The target is a type II toxin-antitoxin system RelE/ParE family toxin from Mobiluncus mulieris.

Target sequence: MSWEIIFSDEVAAWYQGLDLKTMNKADAVLSLLAEKGNQLRMPHSKALGSGLYELRFDANRVSHRITYVFEPVAKVITLTAFRKQRQNERQEIERARRVQERYLRAREEGKRDD

Starting antibody Fv, numbered sequentially along each chain: VH: EVQLVESGGGLVQPGGSLRLSCAASGFTFSTYFIHWVRQAPGKGLEWVARIHFEEGLFRYADSVKGRFTISADTSKNTAYLQMNSLRAEDTAVYYCAKSSWSESGLAFDVWGQGTLVTVSS VL: DIQMTQSPSSLSASVGDRVTITCRASQDLLDIGINLLAWYQQKPGKAPKLLIYWVDRLHSGVPSRFSGSGSGTDFTLTISSLQPEDFATYYCQQLLDAPYTFGQGTKVEIK

Computed backbone of the complex, before any changes:
């Protein structure tokens, strides 16, 4: 089964700003996520609890993280992107949870799609 | 069924310009890439450029950078390759091809039939 | 740029023969546990067709007589029993790093 990857505005902007080498690595890990979906495990994916997940890859000695959730009919919804630095991971995960909550609320209120 | 159809090829003098079109049909998948790949007569395949169809993100081979511009019109489901300052070595059949994260592991799984560009005095 | 070198450049074979084509990359194509290598078939006057991606994953509709193997820098396309429609030129392609370079091609001809 192949999973559809949907970029949030934040993840799209992050992707557009990548250098070529980092983009190639991102593309590879996104393709792996699309193939494996909810079967993807460490070191490439980490479950953060409450349906929030973190895609992981390294490029040019930088650790990148993309947070995401799953949606029905084989969809991956990306939420945030960040570089892992000393002591910033907890703050970035909490931010991703807030983005997740806004996403879930908007989905429930958007019964009539625009 | 997904199809890609190229158009816009022809004969042009060195230094001239052409715009190629790649019309997609049977598919509106928002997360795919369109590539241009060229093949000089009797030669192998050379990747030229790509664009992410919905996001408009693009990359070029060094041999065409600054001379070629890839773009897309999502309302027409069509990608374009604007070729300026054409040289004899740009003579080739130009193919468009599709790839995505979600299908066939980024490999080019759908190709058009190609359009011939001849750059000659 | 990653160079892709195919061997042989051409070969002659008969229907029913087992055919092997090799492809060597100038650097390791392994990333995140996968080798980013594809194989294509091209007939004269036609566009290439995808056969195999990620070394050994058969594209939809491709006959099971086609198979791929290898890892790192060395890869092989195998046709277990050559059919009349298999006489074509075959290309490998790396998808690790742009520009997404192809091998020079291997022409498979009727003996």
């Amino acid at each position: 089964m192949s999973w559809e990857i949907i970029f949030s505005d934040e993840v799209a902007a992050w992707y557009q700003g990548l250098d070529l080498k980092t983009m190639n690595k991102a593309d590879a890990v996104l393709s792996l996520l699309a193939e494996k979906g909810n079967q993807l495990r460490m070191p490439h994916s980490k479950a953060l609890g409450s349906g929030l997940y973190e895609l992981r890859f390294d490029a040019n000695r930088v650790s990148h993280r993309i947070t995401y959730v799953f949606e029905p009919v084989a969809k991956v919804i990306t939420l945030t992107a960040f570089r892992k630095q000393r002591q910033n991971e907890r703050q970035e995960i909490e931010r991703a949870r807030r983005v997740q909550e806004r996403y879930l609320r908007a989905r429930e209120e958007g019964k009539r799609d625009d | 069924e997904v199809q890609l159809v190229e158009s816009g090829g022809g004969l042009v003098q060195p230094g001239g310009s052409l715009r190629l079109s790649c019309a997609a049909s049977g598919f509106t998948f928002s997360t795919y890439f369109i590539h241009w790949v060229r093949q000089a007569p009797g030669k192998g395949l050379e990747w030229v450029a790509r664009i992410h169809f919905e996001e408009g993100l693009f990359r070029y081979a060094d041999s065409v950078k600054g001379r070629f511009t890839i773009s897309a019109d999502t309302s027409k489901n069509t990608a374009y390759l604007q070729m300026n300052s054409l040289r004899a070595e740009d003579t080739a059949v130009y193919y468009c091809a599709k790839s995505s994260w979600s299908e066939s592991g980024l490999a080019f799984d759908v190709w058009g039939q190609g359009t011939l560009v001849t750059v000659s005095s | 740029d990653i160079q892709m070198t195919q061997s042989p450049s051409s070969l002659s074979a008969s229907v029913g023969d087992r055919v092997t084509i090799t492809c060597r990359a100038s650097q390791d194509l392994l990333d995140i546990g996968i080798n980013l290598l594809a194989w294509y078939q091209q007939k004269p006057g036609k566009a290439p067709k995808l056969l195999i991606y990620w070394v050994d994953r058969l594209h939809s509709g491709v006959p099971s007589r086609f198979s791929g193997s290898g890892s790192g820098t060395d890869f092989t396309l195998t046709i277990s029993s050559l059919q009349p429609e298999d006489f074509a030129t075959y290309y490998c392609q790396q998808l690790l790093d742009a520009p997404y370079t192809f091998g020079q091609g291997t022409k498979v001809e009727i003996k």

All structures and binding effects here were computed, and none has been tested experimentally.

The first trial combined VH G105D + VL R57G + VL L96I. VH Gly105 had no steady partner, VL Arg57 formed a salt bridge with the target's Glu35, and VL Leu96 grazed its Asn24. Predicted affinity fell sharply, and the complex could not be modeled reliably. Losing the bridge or bringing acid toward target Asp27 may have contributed.

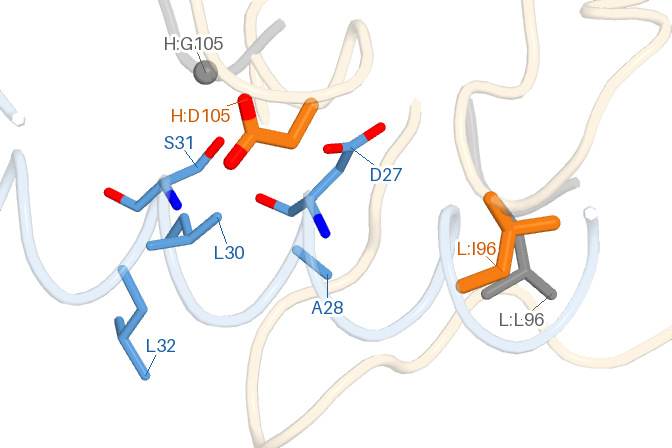
VH G105D + VL L96I superposed on the earlier pose near target Asp27 and Ser31, with old side chains gray, new ones orange and target residues blue. Throughout, dashed lines are the polar contacts of just the one model drawn; the text counts only contacts that most of the models share.

VH R50I + VL I32T came next. VH Arg50 paired with target Asp27, hydrogen-bonded to Tyr15 and touched Met23, while VL Ile32 nestled against target Ala28, Val29, Leu32 and His44. The variant underperformed badly in silico, again without a credible pose. Removing the charge or shrinking the hydrophobic side chain could each explain it.

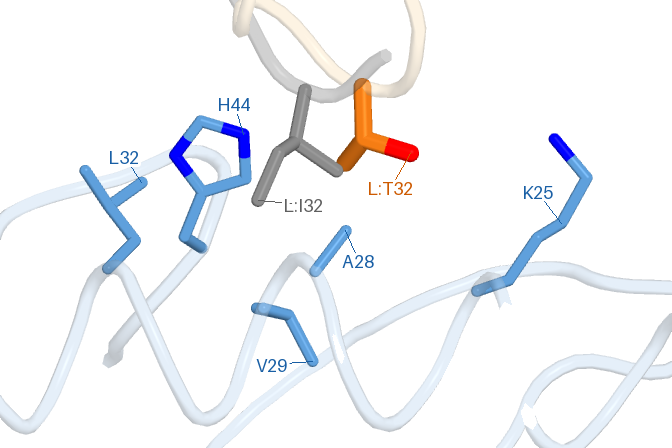
VL I32T beside target Ala28, Val29, Leu32 and His44.

VH E55Y replaced a CDR-H2 glutamate that only brushed the target's Ala12. Predicted affinity was much higher, and this became the incumbent. The tyrosine lay against target Phe7 and Ala12, where its ring probably covered nonpolar surface that suited a carboxylate poorly.

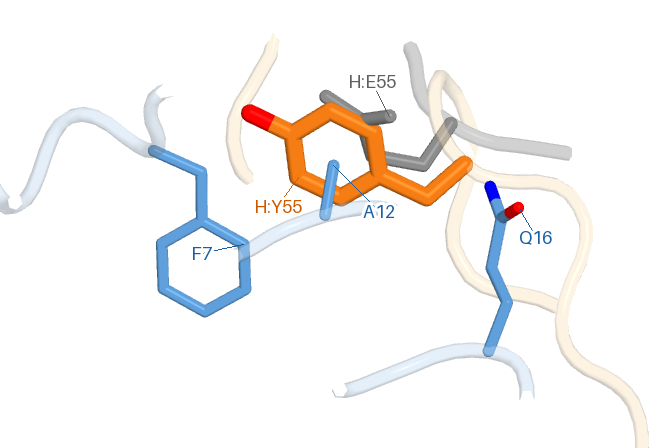
VH E55Y with target Phe7, Ala12 and Gln16.

VH Y55D + VH L106V + VL L96W altered that tyrosine, the CDR-H3 leucine resting on target Asp27 and Ser31, and the VL leucine near Asn24. Predicted affinity dropped steeply. VL Trp96 reached target Lys25, but VH Asp55 and VH Val106 made only glancing contact, suggesting that both were too short.

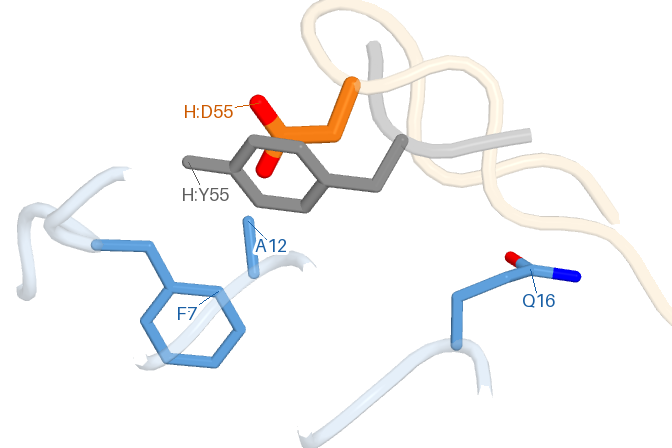
VH Y55D with target Phe7, Ala12 and Gln16.

VH L106K + VL L96F revisited the same leucines, the first against target Asp27 and Ser31, the second skimming Asn24. This pair fell far short of the incumbent in silico. VH Lys106 touched Asp27 without forming a salt bridge and lost Ser31, while VL Phe96 gained nothing. A nearby acid apparently did not make this a good site for lysine.

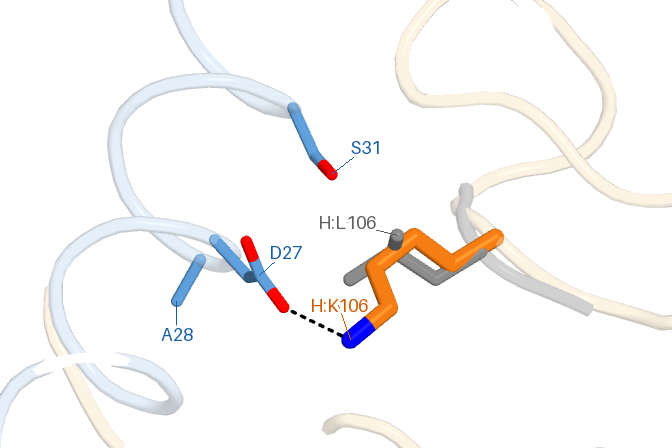
VH L106K with target Asp27, Ala28 and Ser31.

VH L106E changed only the leucine over target Asp27 and Ser31. Predicted affinity was far lower. The glutamate kept both contacts and hydrogen-bonded to Ser31, but placed its negative charge beside Asp27, and VH Arg50 slipped off target Met23. Repulsion and the cost of burying a charge likely outweighed the new bond.

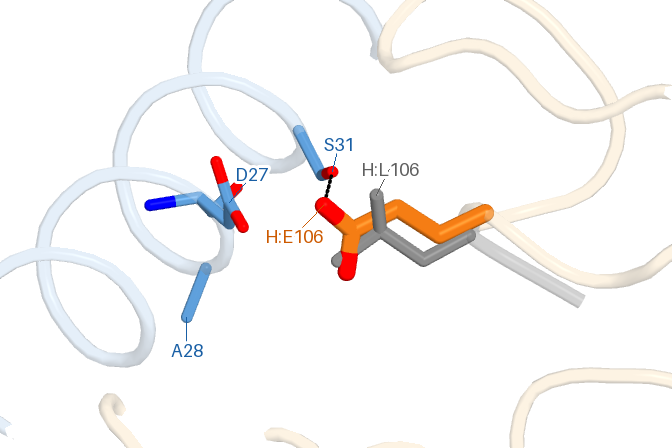
VH L106E with target Asp27, Ala28 and Ser31.

In VH T31G + VH F33M + VL A98V, the CDR-H1 threonine had grazed target Ile5, the phenylalanine had grazed Tyr15 and Asp27, and the CDR-L3 alanine had leaned on Leu20. Predicted affinity rose, and all three mutations were carried forward. VH Gly31 had no steady contact, VH Met33 skimmed Asp27, and VL Val98 stayed on Leu20. Valine may cover that leucine better, but no mutation could be credited individually.

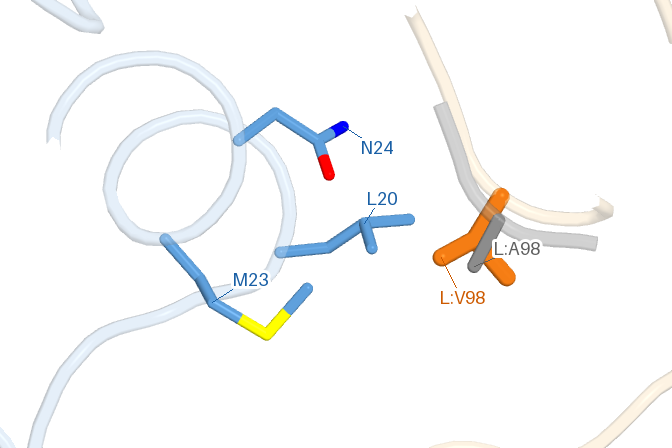
VL A98V with target Leu20, Met23 and Asn24.

VH A107L + VL H59Q changed residues with no lasting hold on the target. The result underperformed the incumbent by a wide margin in silico. Neither replacement engaged the target, though VL Ile32 gained a backbone hydrogen bond to target His44 and VL Arg57 came near the like-charged target Lys36. The contacts hardly explain so large a loss; the bulkier leucine may have disturbed CDR-H3.

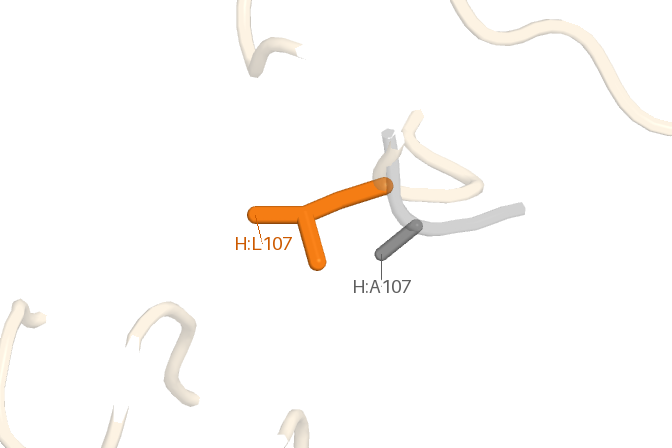
VH A107L, with no target residue close enough to draw.

VH H52F exchanged a CDR-H2 histidine lying against target Tyr15. Predicted affinity fell a long way. Phenylalanine still met Tyr15, and the VL Leu96 backbone bonded to target Asn24, but VH Leu57 lost target Met23 and VH Arg59 lost Leu20. The larger, nonpolar ring may have unsettled its neighbors.

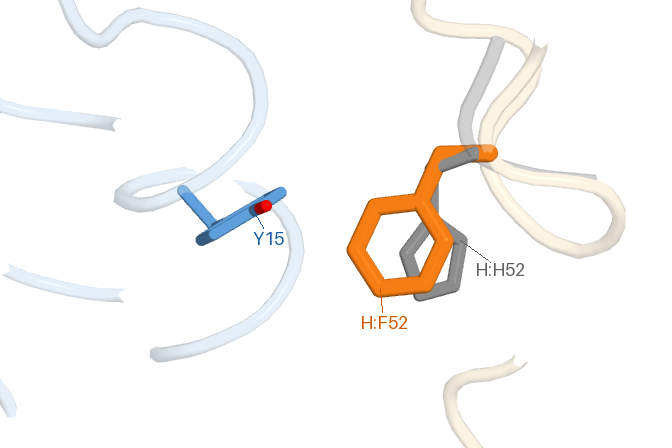
VH H52F against target Tyr15.

VL Y100M removed a CDR-L3 tyrosine that by then only brushed target Met23 and Asn24. Predicted affinity was essentially unchanged, and the incumbent stayed. Methionine found no steady partner, and VH Arg50 lost its contacts, including the salt bridge. New hydrogen bonds from VH His52 to target Tyr15 and from the VL Ile32 backbone to target His44 may have compensated.

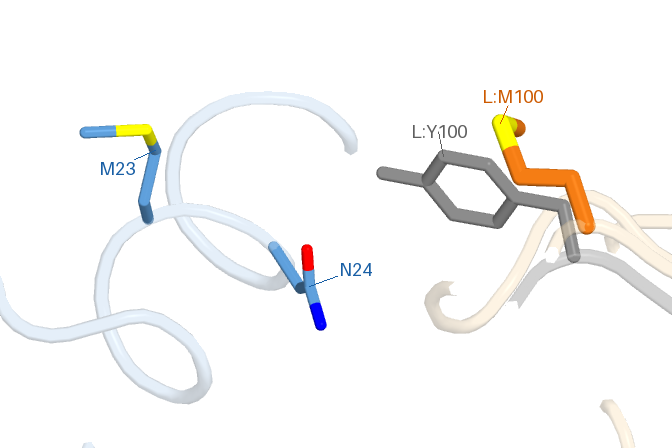
VL Y100M near target Met23 and Asn24.

VH W101E + VH L106Q altered CDR-H3, where the tryptophan spanned target Ile5, Phe7, Tyr15, Asp27 and Leu30 and hydrogen-bonded to Asp27, and the leucine covered Asp27 and Ser31. The variant underperformed severely in silico, with no dependable pose. Polar side chains presumably suited this largely hydrophobic patch poorly, especially an acid near Asp27.

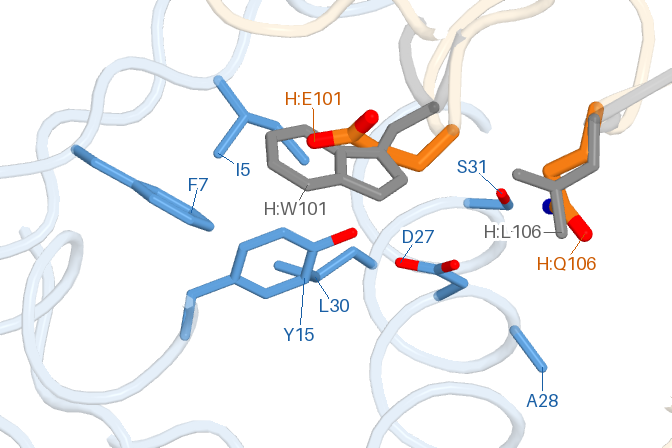
VH W101E + VH L106Q superposed on the earlier pose near target Phe7, Tyr15, Asp27 and Ser31.

VL L36K + VL L96S + VL D97E replaced leucines grazing target Ala28 and Asn24, respectively, and an aspartate hydrogen-bonded to Asn24. Predicted affinity was lower. VL Lys36 settled on Ala28 and the VL Val98 backbone bonded to Asn24, but VL Glu97 touched Asn24 without a hydrogen bond, and VH Arg59 left target Leu20. Aspartate's shorter reach may fit better here.

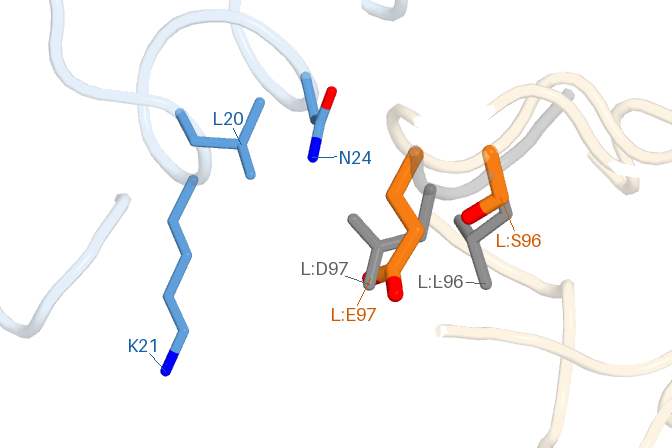
VL D97E + VL L96S with target Leu20, Lys21 and Asn24.

VH W101L changed only the tryptophan that stretched from the target's Ile5 and Phe7 strand to its Asp27 helix. Predicted affinity fell. Leucine kept Phe7, Asp27 and Leu30 but gave up Ile5, Tyr15 and the hydrogen bond, and some CDR-H2 contacts rearranged. Hydrophobicity alone seemed insufficient without the indole's breadth and NH donor.

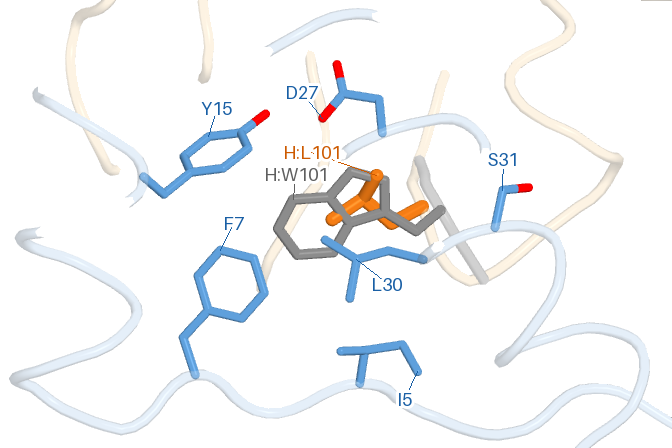
VH W101L with target Ile5, Phe7, Tyr15, Asp27 and Leu30.

VH R50Y + VH E103H replaced the arginine engaging target Tyr15, Met23 and Asp27 and a glutamate grazing Ser2. This underperformed the incumbent in silico. The VH His103 backbone bonded to Ser2, but VH Tyr50 merely skimmed Met23, and VH Arg59 lost target Leu18 and Met23. Since VL Y100M had shed the Asp27 salt bridge at no net cost, this wider loosening may have mattered too.

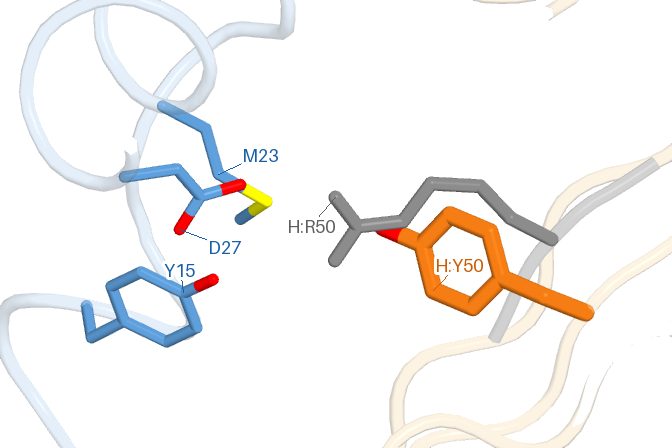
VH R50Y with target Tyr15, Met23 and Asp27.

VH S30T + VH Y55Q + VH S100T changed a serine brushing target Glu4 and Ile5, the tyrosine now covering Phe7, Ala12 and Tyr15 with its backbone bonded to Gln16, and a serine brushing Ser31. Predicted affinity was much lower. None of the replacements held steady contact. Losing the ring was the likeliest cause, consistent with the glutamate and aspartate variants at VH position 55.

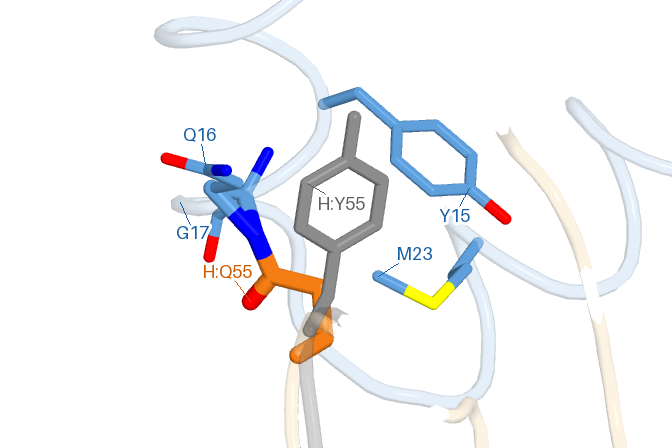
VH Y55Q, with the old binder superposed on the new pose, near target Tyr15, Gln16, Gly17 and Met23.

VH L57V + VH S104P changed a CDR-H2 leucine resting on target Tyr15 and Met23 and a CDR-H3 serine with no steady partner. The pair outperformed the incumbent in silico and was kept. VH Val57 lay against Tyr15 and Gln16, and the VH Trp101 backbone gained a hydrogen bond to target Ser31. Proline made no steady contact but may have stiffened the loop, though its effect could not be separated from valine's.

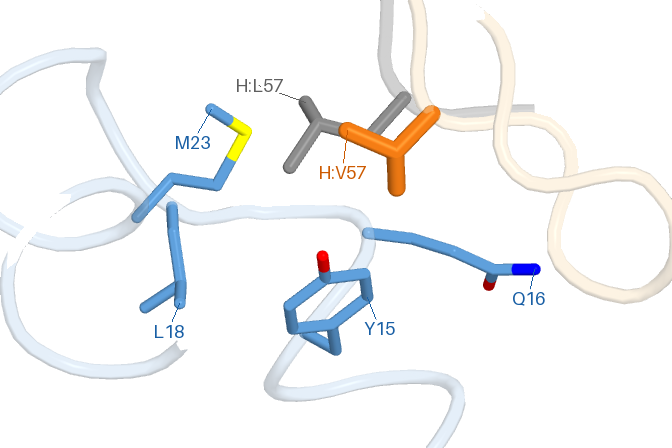
VH L57V with target Tyr15, Gln16, Leu18 and Met23.

That design was the best overall, carrying VH T31G + VH F33M + VH E55Y + VH L57V + VH S104P + VL A98V. Its interface was modeled confidently, and its predicted affinity was far above the starting design's.

Final sequence: VH: EVQLVESGGGLVQPGGSLRLSCAASGFTFSGYMIHWVRQAPGKGLEWVARIHFEYGVFRYADSVKGRFTISADTSKNTAYLQMNSLRAEDTAVYYCAKSSWSEPGLAFDVWGQGTLVTVSS VL: DIQMTQSPSSLSASVGDRVTITCRASQDLLDIGINLLAWYQQKPGKAPKLLIYWVDRLHSGVPSRFSGSGSGTDFTLTISSLQPEDFATYYCQQLLDVPYTFGQGTKVEIK

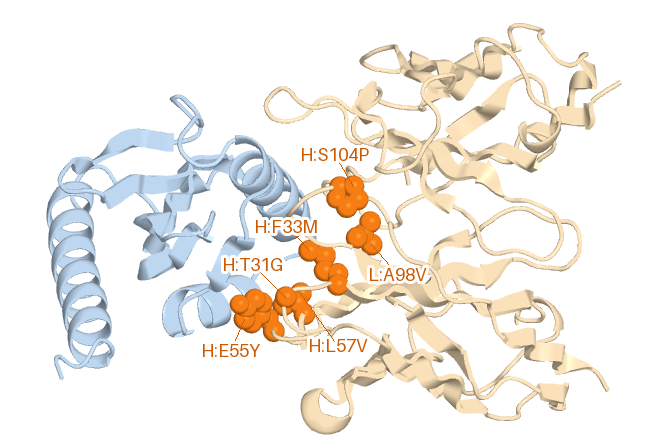
The final complex, target pale blue and binder pale orange, with side chains that differ from the start as orange spheres.

For this target, the predictions favor aromatic cover of the patch around its Phe7 and Tyr15: tryptophan at VH 101, which also hydrogen-bonds to target Asp27, and tyrosine at VH 55, reaching Ala12. They also favor histidine over phenylalanine at VH 52 and leucine at VH 106, across target Asp27 and Ser31. With less certainty, since these were never changed alone, they support arginine at VH 50, isoleucine at VL 32 against target Val29 and Leu32, aspartate at VL 97 for Asn24, and valines at VH 57 and VL 98 against Tyr15 and Leu20, respectively. The best model also kept VH Arg59 on target Leu20 and Met23, with salt bridges from VL Asp31 to target Lys25 and from VL Arg57 to target Glu35.

The predictions argue against acids near the target's Asp27, nonaromatic polar residues at VH 55, a smaller side chain at VH 101, and trading close hydrophobic packing for an extra hydrogen bond.